# Nanobody edits against a PRD domain-containing protein from Peribacillus simplex

Target sequence: MKAMLELNHKEVKQIILKSDDEEKCREILNRLQLFITENEMQPTDVQWLSLVSHVSAMVDRSVNGEVIQGFHASLFSEVSHASIEMAEKVCGWITRLHEDEKYLLSIHFENIKNNKQ

Starting nanobody, numbered sequentially rather than by an antibody scheme: QVQLQESGGGLVQAGGSLRLSCAASGRTEGILTMGWFRKAPGKEREFVAAITRRSGRTYYADSVKGRFAFSRDNAKNTVYLQMNSLKPEDTAVYYCVALAWLYDPDPGQPVGLYWGQGTQVTVSS

This is the structural model for those sequences.
Amino acid sequence: MKAMLELNHKEVKQIILKSDDEEKCREILNRLQLFITENEMQPTDVQWLSLVSHVSAMVDRSVNGEVIQGFHASLFSEVSHASIEMAEKVCGWITRLHEDEKYLLSIHFENIKNNKQ
Amino acid sequence: QVQLQESGGGLVQAGGSLRLSCAASGRTEGILTMGWFRKAPGKEREFVAAITRRSGRTYYADSVKGRFAFSRDNAKNTVYLQMNSLKPEDTAVYYCVALAWLYDPDPGQPVGLYWGQGTQVTVSS
């Protein structure tokens, strides 16, 4: 288990402290950490920080009522279905997200999956 | 990260042709897909075309199928959009987009999509 996955790590704590709702951000990131562990994913430190930062931004958009601009799913046609499904589950924890949030998030899961291929 | 530079726009009469280019620079080895969107005044941005890096599959909006053809030069990290049988309704700013894996995450930044500055295409009747 990598020390970076713990939310007490300095760089993860900084992301939480800079968020628009620290308590909600920490709650979602705790759930994300468990999700990563339960699915036996092994992100690198850079991948984990990138994922944490992305999910923190999703929480901020939800809190602030910000909505991303939509795009076309064909841009993500080479991202595996499994990665999109994992992203969809995580997006389901957060209210008021654009439906295309799962596609942006799926890149993180696809990148982690490719570590072992 | 990834920078995109479009070129090839301009003014053309209806029925004419243009070829757009989009050159990618920076950390391009992670690019999965490149594509084009367009924005006309008073309309929402719309998808035009995409090409995947790995398989080379192309996707087109219904409004441009049969008239536009996407191609790529991976050695130059450049994609091309050949636009034939142009119509006045094709008038728009065309934006190149790239989907790429994160190589150098900046905490707090969304990852994955990179946009060019746009190139104007004007089709006169």
């Amino acid at each position: 288990m990598k020390a970076m996955l713990e939310l007490n790590h300095k760089e993860v704590k900084q992301i939480i402290l800079k968020s628009d709702d620290e308590e909600k951000c920490r709650e979602i990131l705790n759930r994300l950490q468990l999700f990563i562990t339960e699915n036996e994913m092994q992100p690198t430190d850079v991948q984990w920080l990138s994922l944490v930062s992305h999910v923190s931004a999703m929480v901020d958009r939800s809190v602030n009522g910000e909505v991303i601009q939509g795009f076309h799913a064909s841009l993500f046609s080479e991202v595996s279905h499994a990665s999109i499904e994992m992203a969809e589950k995580v997006c389901g924890w957060i209210t008021r997200l654009h439906e295309d949030e799962k596609y942006l998030l799926s890149i993180h899961f696809e990148n982690i999956k490719n570590n072992k291929q | 990260q990834v920078q995109l530079q479009e070129s090839g726009g301009g003014l053309v009469q209806a029925g004419g042709s243009l070829r757009l280019s989009c050159a990618a620079s920076g950390r391009t080895e992670g690019i999965l897909t490149m594509g084009w969107f367009r924005k006309a005044p008073g309309k929402e941005r719309e998808f035009v075309a995409a090409i995947t890096r790995r398989s080379g599959r192309t996707y087109y909006a219904d409004s441009v199928k049969g008239r536009f053809a996407f191609s790529r030069d991976n050695a130059k990290n450049t994609v091309y959009l050949q636009m034939n049988s142009l119509k006045p309704e094709d008038t728009a700013v065309y934006y190149c987009v790239a989907l790429a894996w994160l190589y150098d995450p900046d905490p707090g930044q969304p990852v994955g999509l990179y946009w060019g500055q746009g190139t104007q295409v004007t089709v006169s009747s």

Every structure and change in binding described here is a computed prediction, not a measurement.

## Trial 1: T52F and P105Y

The model says T52F and P105Y weaken the interface with the target. In CDR2, phenylalanine covers target L75, S77 and E78 but cannot keep threonine's hydrogen bond to E78. In CDR3, tyrosine trades proline's contact with target S50 for L49 and S53. Hydrogen bonds to target Q69 and S77 also disappear, so the added bulk may not repay the polar losses.

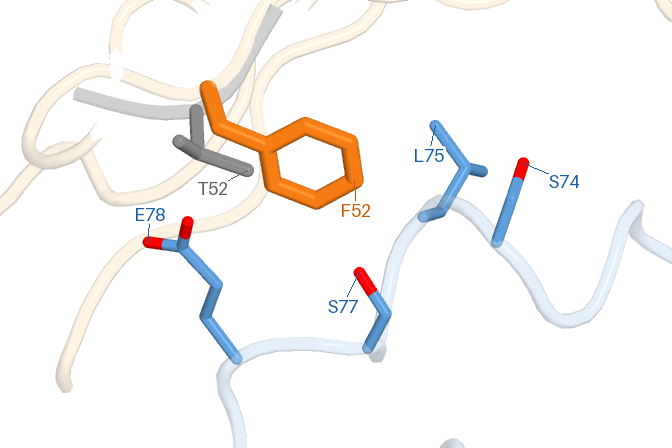
T52F beside target S74, L75, S77 and E78, with the old side chain gray, the new one orange and target residues blue. Dashes in these pictures mark polar contacts in a single prediction; the text follows the consensus of the predictions, so the two can differ.

## Trial 2: T52M and P107Y

T52M and P107Y appear to improve predicted binding, and both enter the parent sequence. Methionine gives up the hydrogen bond to target E78 but lies against it and L75. Tyrosine reaches target I15 and K18 from a CDR3 position that had no steady contact. The pose shifts, and binder R57 forms a salt bridge with target E78, possibly compensating for the lost bond.

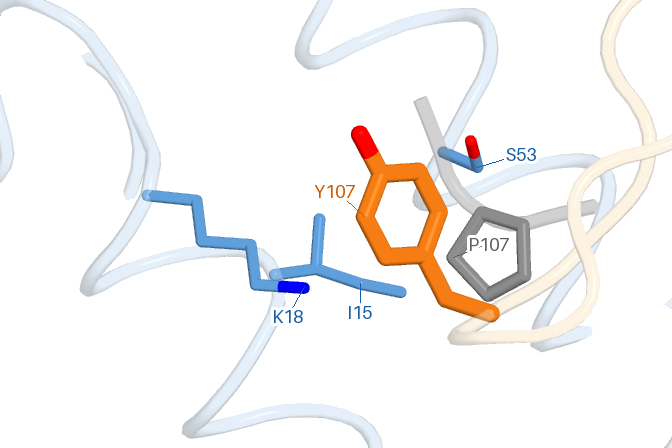
P107Y with target I15, K18 and S53.

## Trial 3: Y59R and L99F

Introduced into the binder, Y59R and L99F give a severely compromised predicted affinity. In the parent, CDR2's Y59 rests on target S77 and CDR3's L99 on target F76. The model cannot place the variant reliably, so it is unclear whether the new charge or the bulkier ring is responsible.

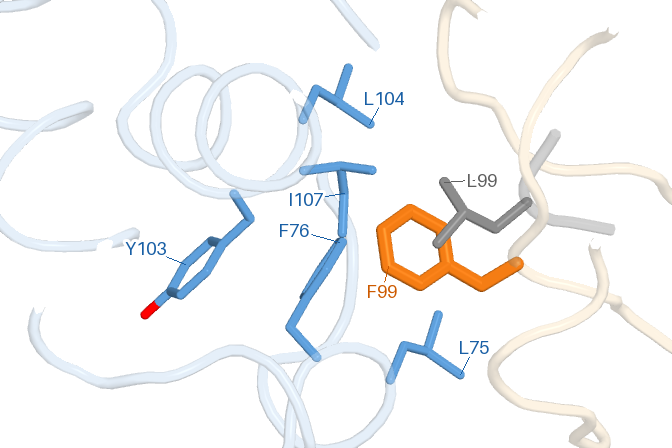
L99F with target L75, F76, Y103, L104 and I107.

## Trial 4: T33S and G112P

With T33S and G112P, predicted binding deteriorates relative to the parent sequence. In CDR1, serine keeps the hydrogen bond to the backbone of target L75 but loses threonine's packing against that residue. Proline presses on target L104, which glycine only grazed, yet may constrain CDR3. The salt bridge from binder R57 to target E78 is also lost.

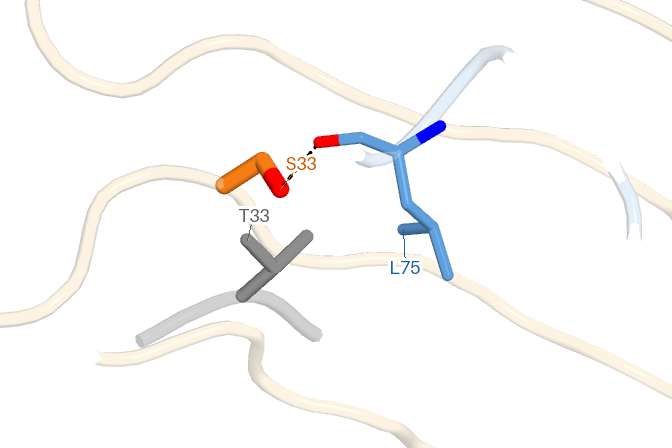
T33S beside target L75.

## Trial 5: R54T and L99S

In the R54T/L99S variant, the modelled bond with the target is far weaker than in the parent sequence. No dependable pose emerges. Binder R54 only brushes target N114 in the parent, so the likelier cause is replacing the leucine against target F76 with a small, polar serine.

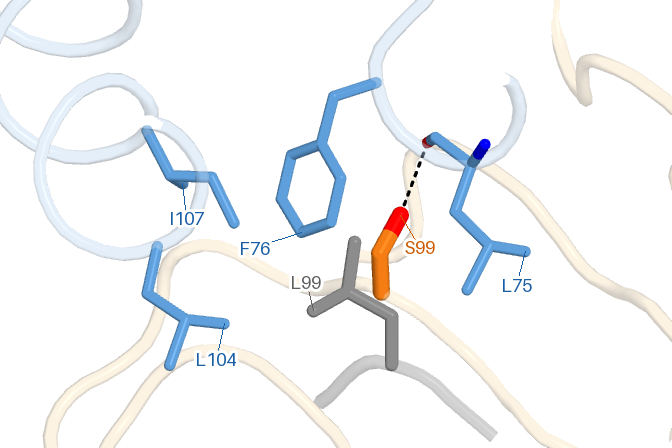
L99S with target L75, F76, L104 and I107.

## Trial 6: G108D and P110K

The model says G108D and P110K weaken the interface. Glycine skimmed target L49, S50 and S53, and proline sat against target H54, but neither charged replacement holds a steady contact. Binder Y107 also leaves target I15 and K18. This stretch of CDR3 may need compact residues to lie close to the helix.

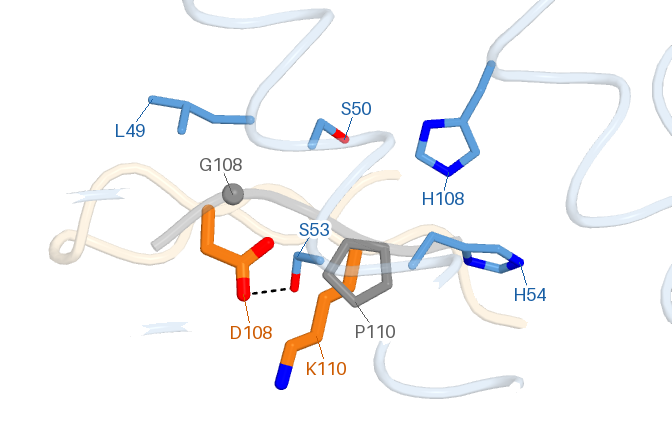
P110K and G108D with target L49, S50, S53, H54 and H108.

## Trial 7: L99K and G112K

L99K and G112K appear to impair predicted binding severely. The variant has no trustworthy pose. The parent's leucine meets target F76 and its glycine lies near target L104, so the lysines would probably bring charge onto a hydrophobic surface.

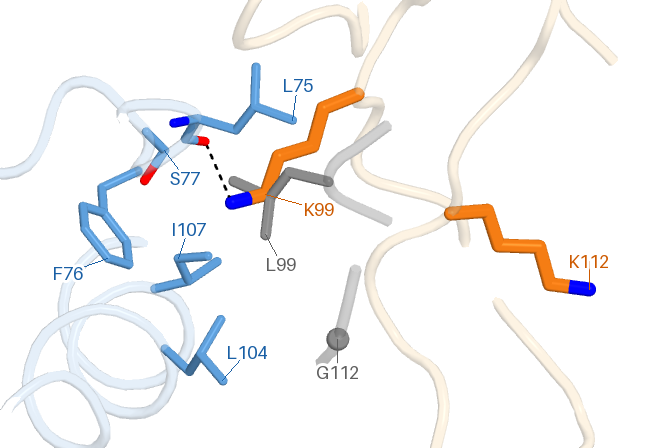
L99K and G112K with target L75, F76, S77, L104 and I107.

## Trial 8: R57Y and W101K

Together, R57Y and W101K give a badly compromised predicted affinity, and the pose becomes uncertain. Tyrosine cannot reproduce arginine's salt bridge with target E78. Lysine lacks the broad ring that tryptophan spreads over target I107, H108 and N111. Either loss could account for the result.

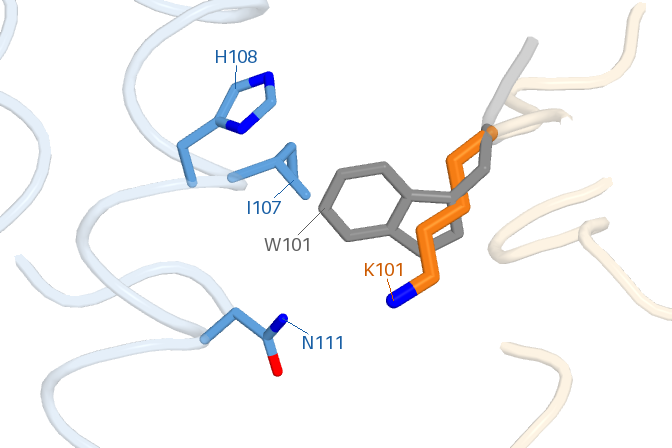
W101K, laid onto the earlier design's pose, with target I107, H108 and N111.

## Trial 9: L32I and Q109E

With L32I and Q109E, predicted binding improves, and both join the parent sequence. Isoleucine in CDR1 keeps leucine's contact with target I107. Glutamine bonded to target S50 through its backbone, whereas glutamate hydrogen-bonds to target H54, rests on A57 and forms a salt bridge with R61. These gains seem to outweigh the nearby like charge of target E101 and the loss of binder R57's salt bridge.

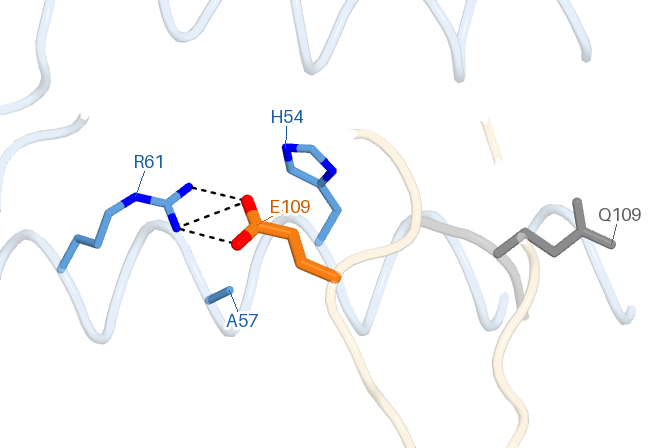
Q109E, with the old binder laid onto the new pose, beside target H54, A57 and R61.

## Trial 10: Y107N and P110M

In the Y107N/P110M variant, the modelled bond is much weaker than in the parent sequence. Asparagine merely grazes target S53, as tyrosine now does in the parent. Proline fitted against target S50, H54 and H108, while methionine only brushes S50, and binder E109 loses its salt bridge to target R61. Proline's rigid ring may be what holds this segment in place.

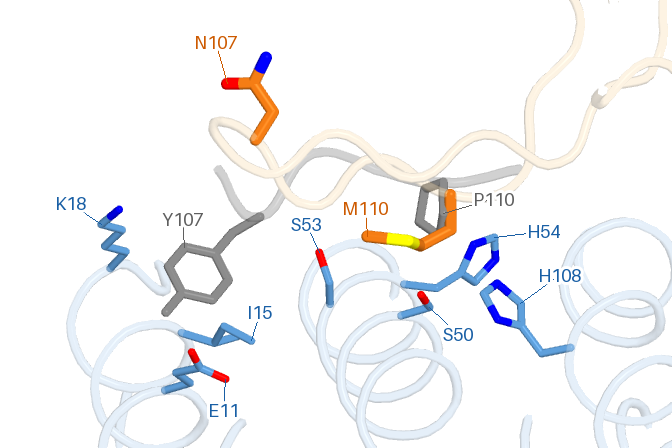
P110M and Y107N with target E11, I15, K18, S50, S53, H54 and H108.

## Trial 11: L99V and Y107S

The model says L99V and Y107S greatly weaken the interface. Valine keeps leucine's contact with target F76 and adds L75, while serine loses tyrosine's faint touch on target S53. Binder V111 also stops packing against target H54. These modest changes do not explain so large a drop.

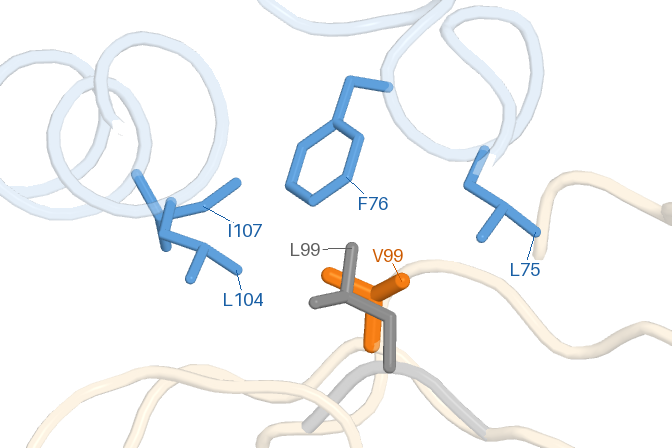
L99V with target L75, F76, L104 and I107.

## Trial 12: R53W and E109G

R53W and E109G appear to improve predicted binding, and both pass into the parent sequence. Neither residue at CDR2 position 53 steadily contacts the target. Glycine surrenders glutamate's contacts with target H54, A57 and R61 for a backbone hydrogen bond to S50. Binder R57 regains its salt bridge to target E78, and binder W101 returns to target H108 and N111. Removing the charge near target E101 may help, though neither edit is tested alone.

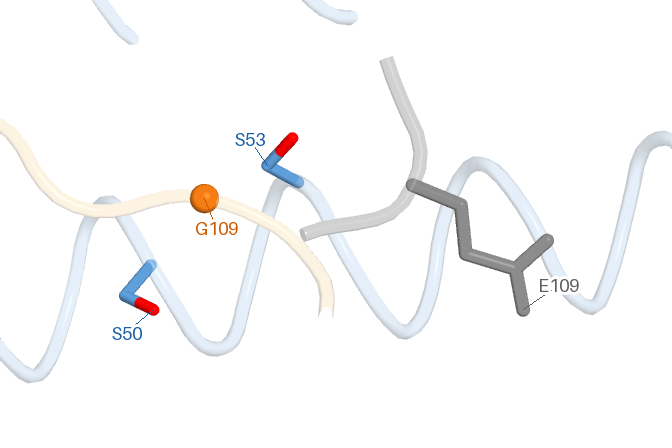
E109G, with the old binder laid onto the new pose, beside target S50 and S53.

## Trial 13: L99M and Y107F

Introduced into the binder, L99M and Y107F compromise predicted affinity. Methionine keeps leucine's contact with target F76 and extends to I107. Phenylalanine makes a backbone hydrogen bond to target S50, where tyrosine only skimmed V46. Binder W101 loses target N111, but the contacts otherwise offer little explanation.

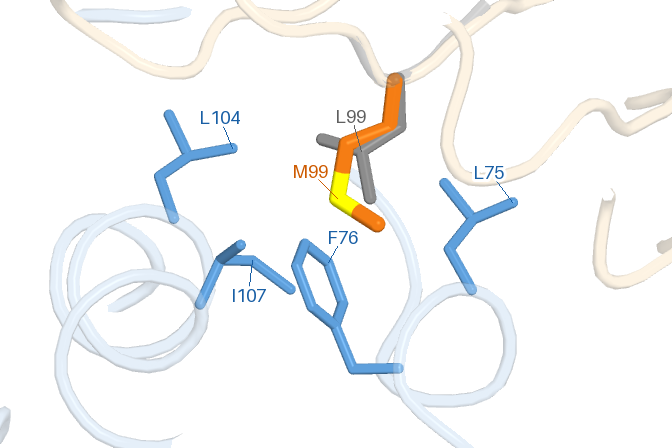
L99M with target L75, F76, L104 and I107.

## Trial 14: T33S and W101L

With T33S and W101L, predicted binding deteriorates. Serine again keeps the hydrogen bond to target L75 without the packing. Leucine hardly reaches target H108, whereas tryptophan spanned I107, H108 and N111. Both edits shrink the contact surface, and small gains elsewhere apparently do not make up for it.

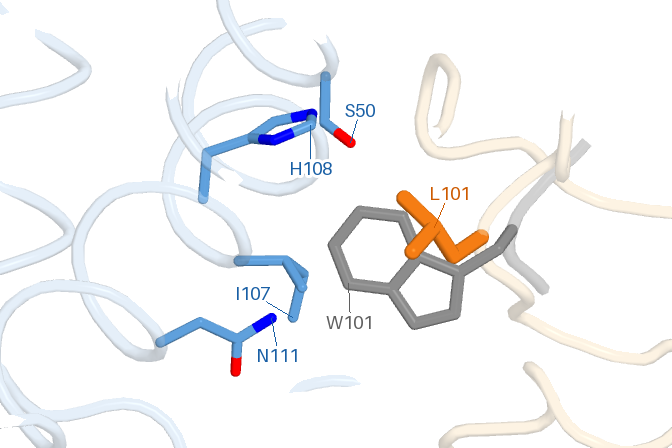
W101L with target S50, I107, H108 and N111.

## Trial 15: L99W and G108Y

In the L99W/G108Y variant, the modelled bond is far weaker than in the parent sequence. Tryptophan extends leucine's contact with target F76 to L75, V79 and I107. Tyrosine makes a backbone hydrogen bond to target S50, which glycine only grazed, while binder W101 loses target N111. The extra contacts do not account for the drop, though two large rings may crowd the loop.

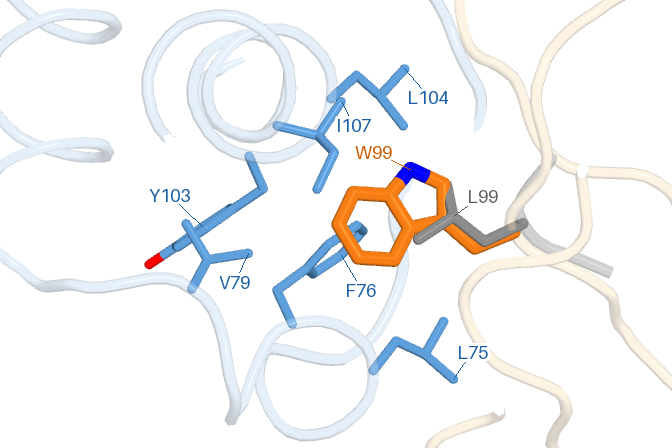
L99W with target L75, F76, V79, Y103, L104 and I107.

## Trial 16: T33Y and Y59F

The model says T33Y and Y59F sharply weaken the interface. Tyrosine at 33 lies against target L75 and F76 but loses threonine's hydrogen bond to the L75 backbone. Phenylalanine at 59 lacks the hydroxyl that bonded to target E78, and it only skims S74 and S77. Losing both polar anchors is a plausible cause.

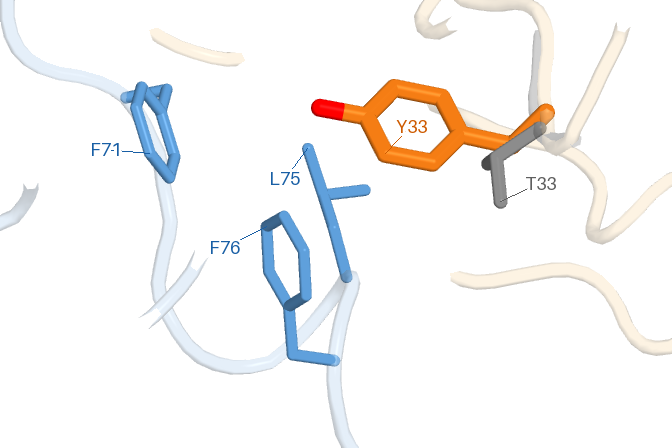
T33Y with target F71, L75 and F76.

## Trial 17: A50I and L99K

A50I and L99K appear to impair predicted binding heavily, leaving no reliable pose. Alanine in CDR2 sits just beside target S74 and L75, where isoleucine may not fit. Lysine again puts a charge where leucine meets target F76.

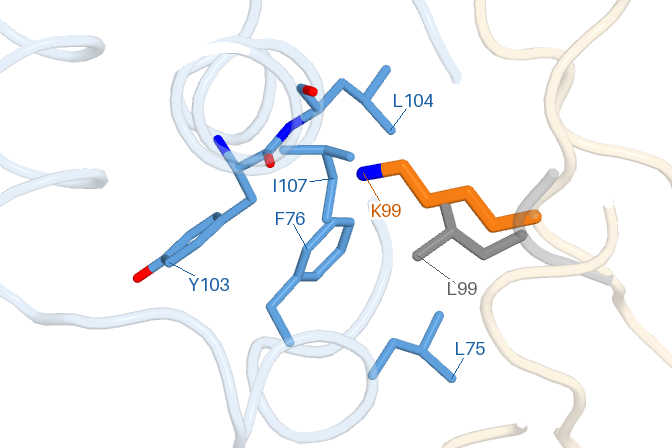
L99K, laid onto the earlier design's pose, with target L75, F76, Y103, L104 and I107.

## Final design

The best design comes from trial 12 and differs from the start by L32I, T52M, R53W, P107Y and Q109G. It is predicted to bind far better than the starting nanobody, with a confidently modelled interface.

Final sequence: QVQLQESGGGLVQAGGSLRLSCAASGRTEGIITMGWFRKAPGKEREFVAAIMWRSGRTYYADSVKGRFAFSRDNAKNTVYLQMNSLKPEDTAVYYCVALAWLYDPDYGGPVGLYWGQGTQVTVSS

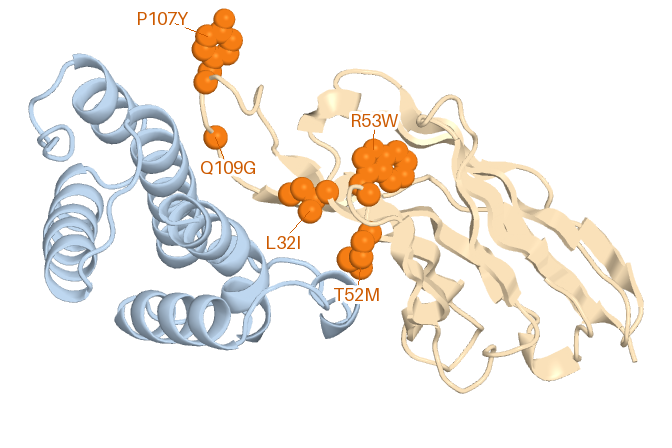
The final complex, with the target pale blue, the binder pale orange and side chains that differ from the start as orange spheres.

## What the predictions favor

The predictions favor hydrophobic cover over target F71, H72, L75 and F76, supplied by binder framework residues F37 and F47 together with M52, L99 and L113. Leucine looks best at binder position 99: every variant with a smaller, larger or charged residue there fares worse, although each carries a second edit. Threonine suits binder position 33, where it both hydrogen-bonds to and packs against target L75.

Target E78 favors hydrogen-bond donors and a positive charge, provided by binder S55, Y59 and R57, while binder R45 bonds to target Q69. Target I107, H108 and N111 suit a broad aromatic side chain such as binder W101. Along target S50, S53 and H54, the predictions favor the compact binder residues G109, P110 and V111, with backbone hydrogen bonds from the glycine and valine.

Changes to avoid are charge near the hydrophobic patch, long side chains in place of binder P110, and added bulk that costs hydrogen bonds. Binder Y107 is worth keeping despite its faint final contact, since no variant that replaces it improves predicted binding.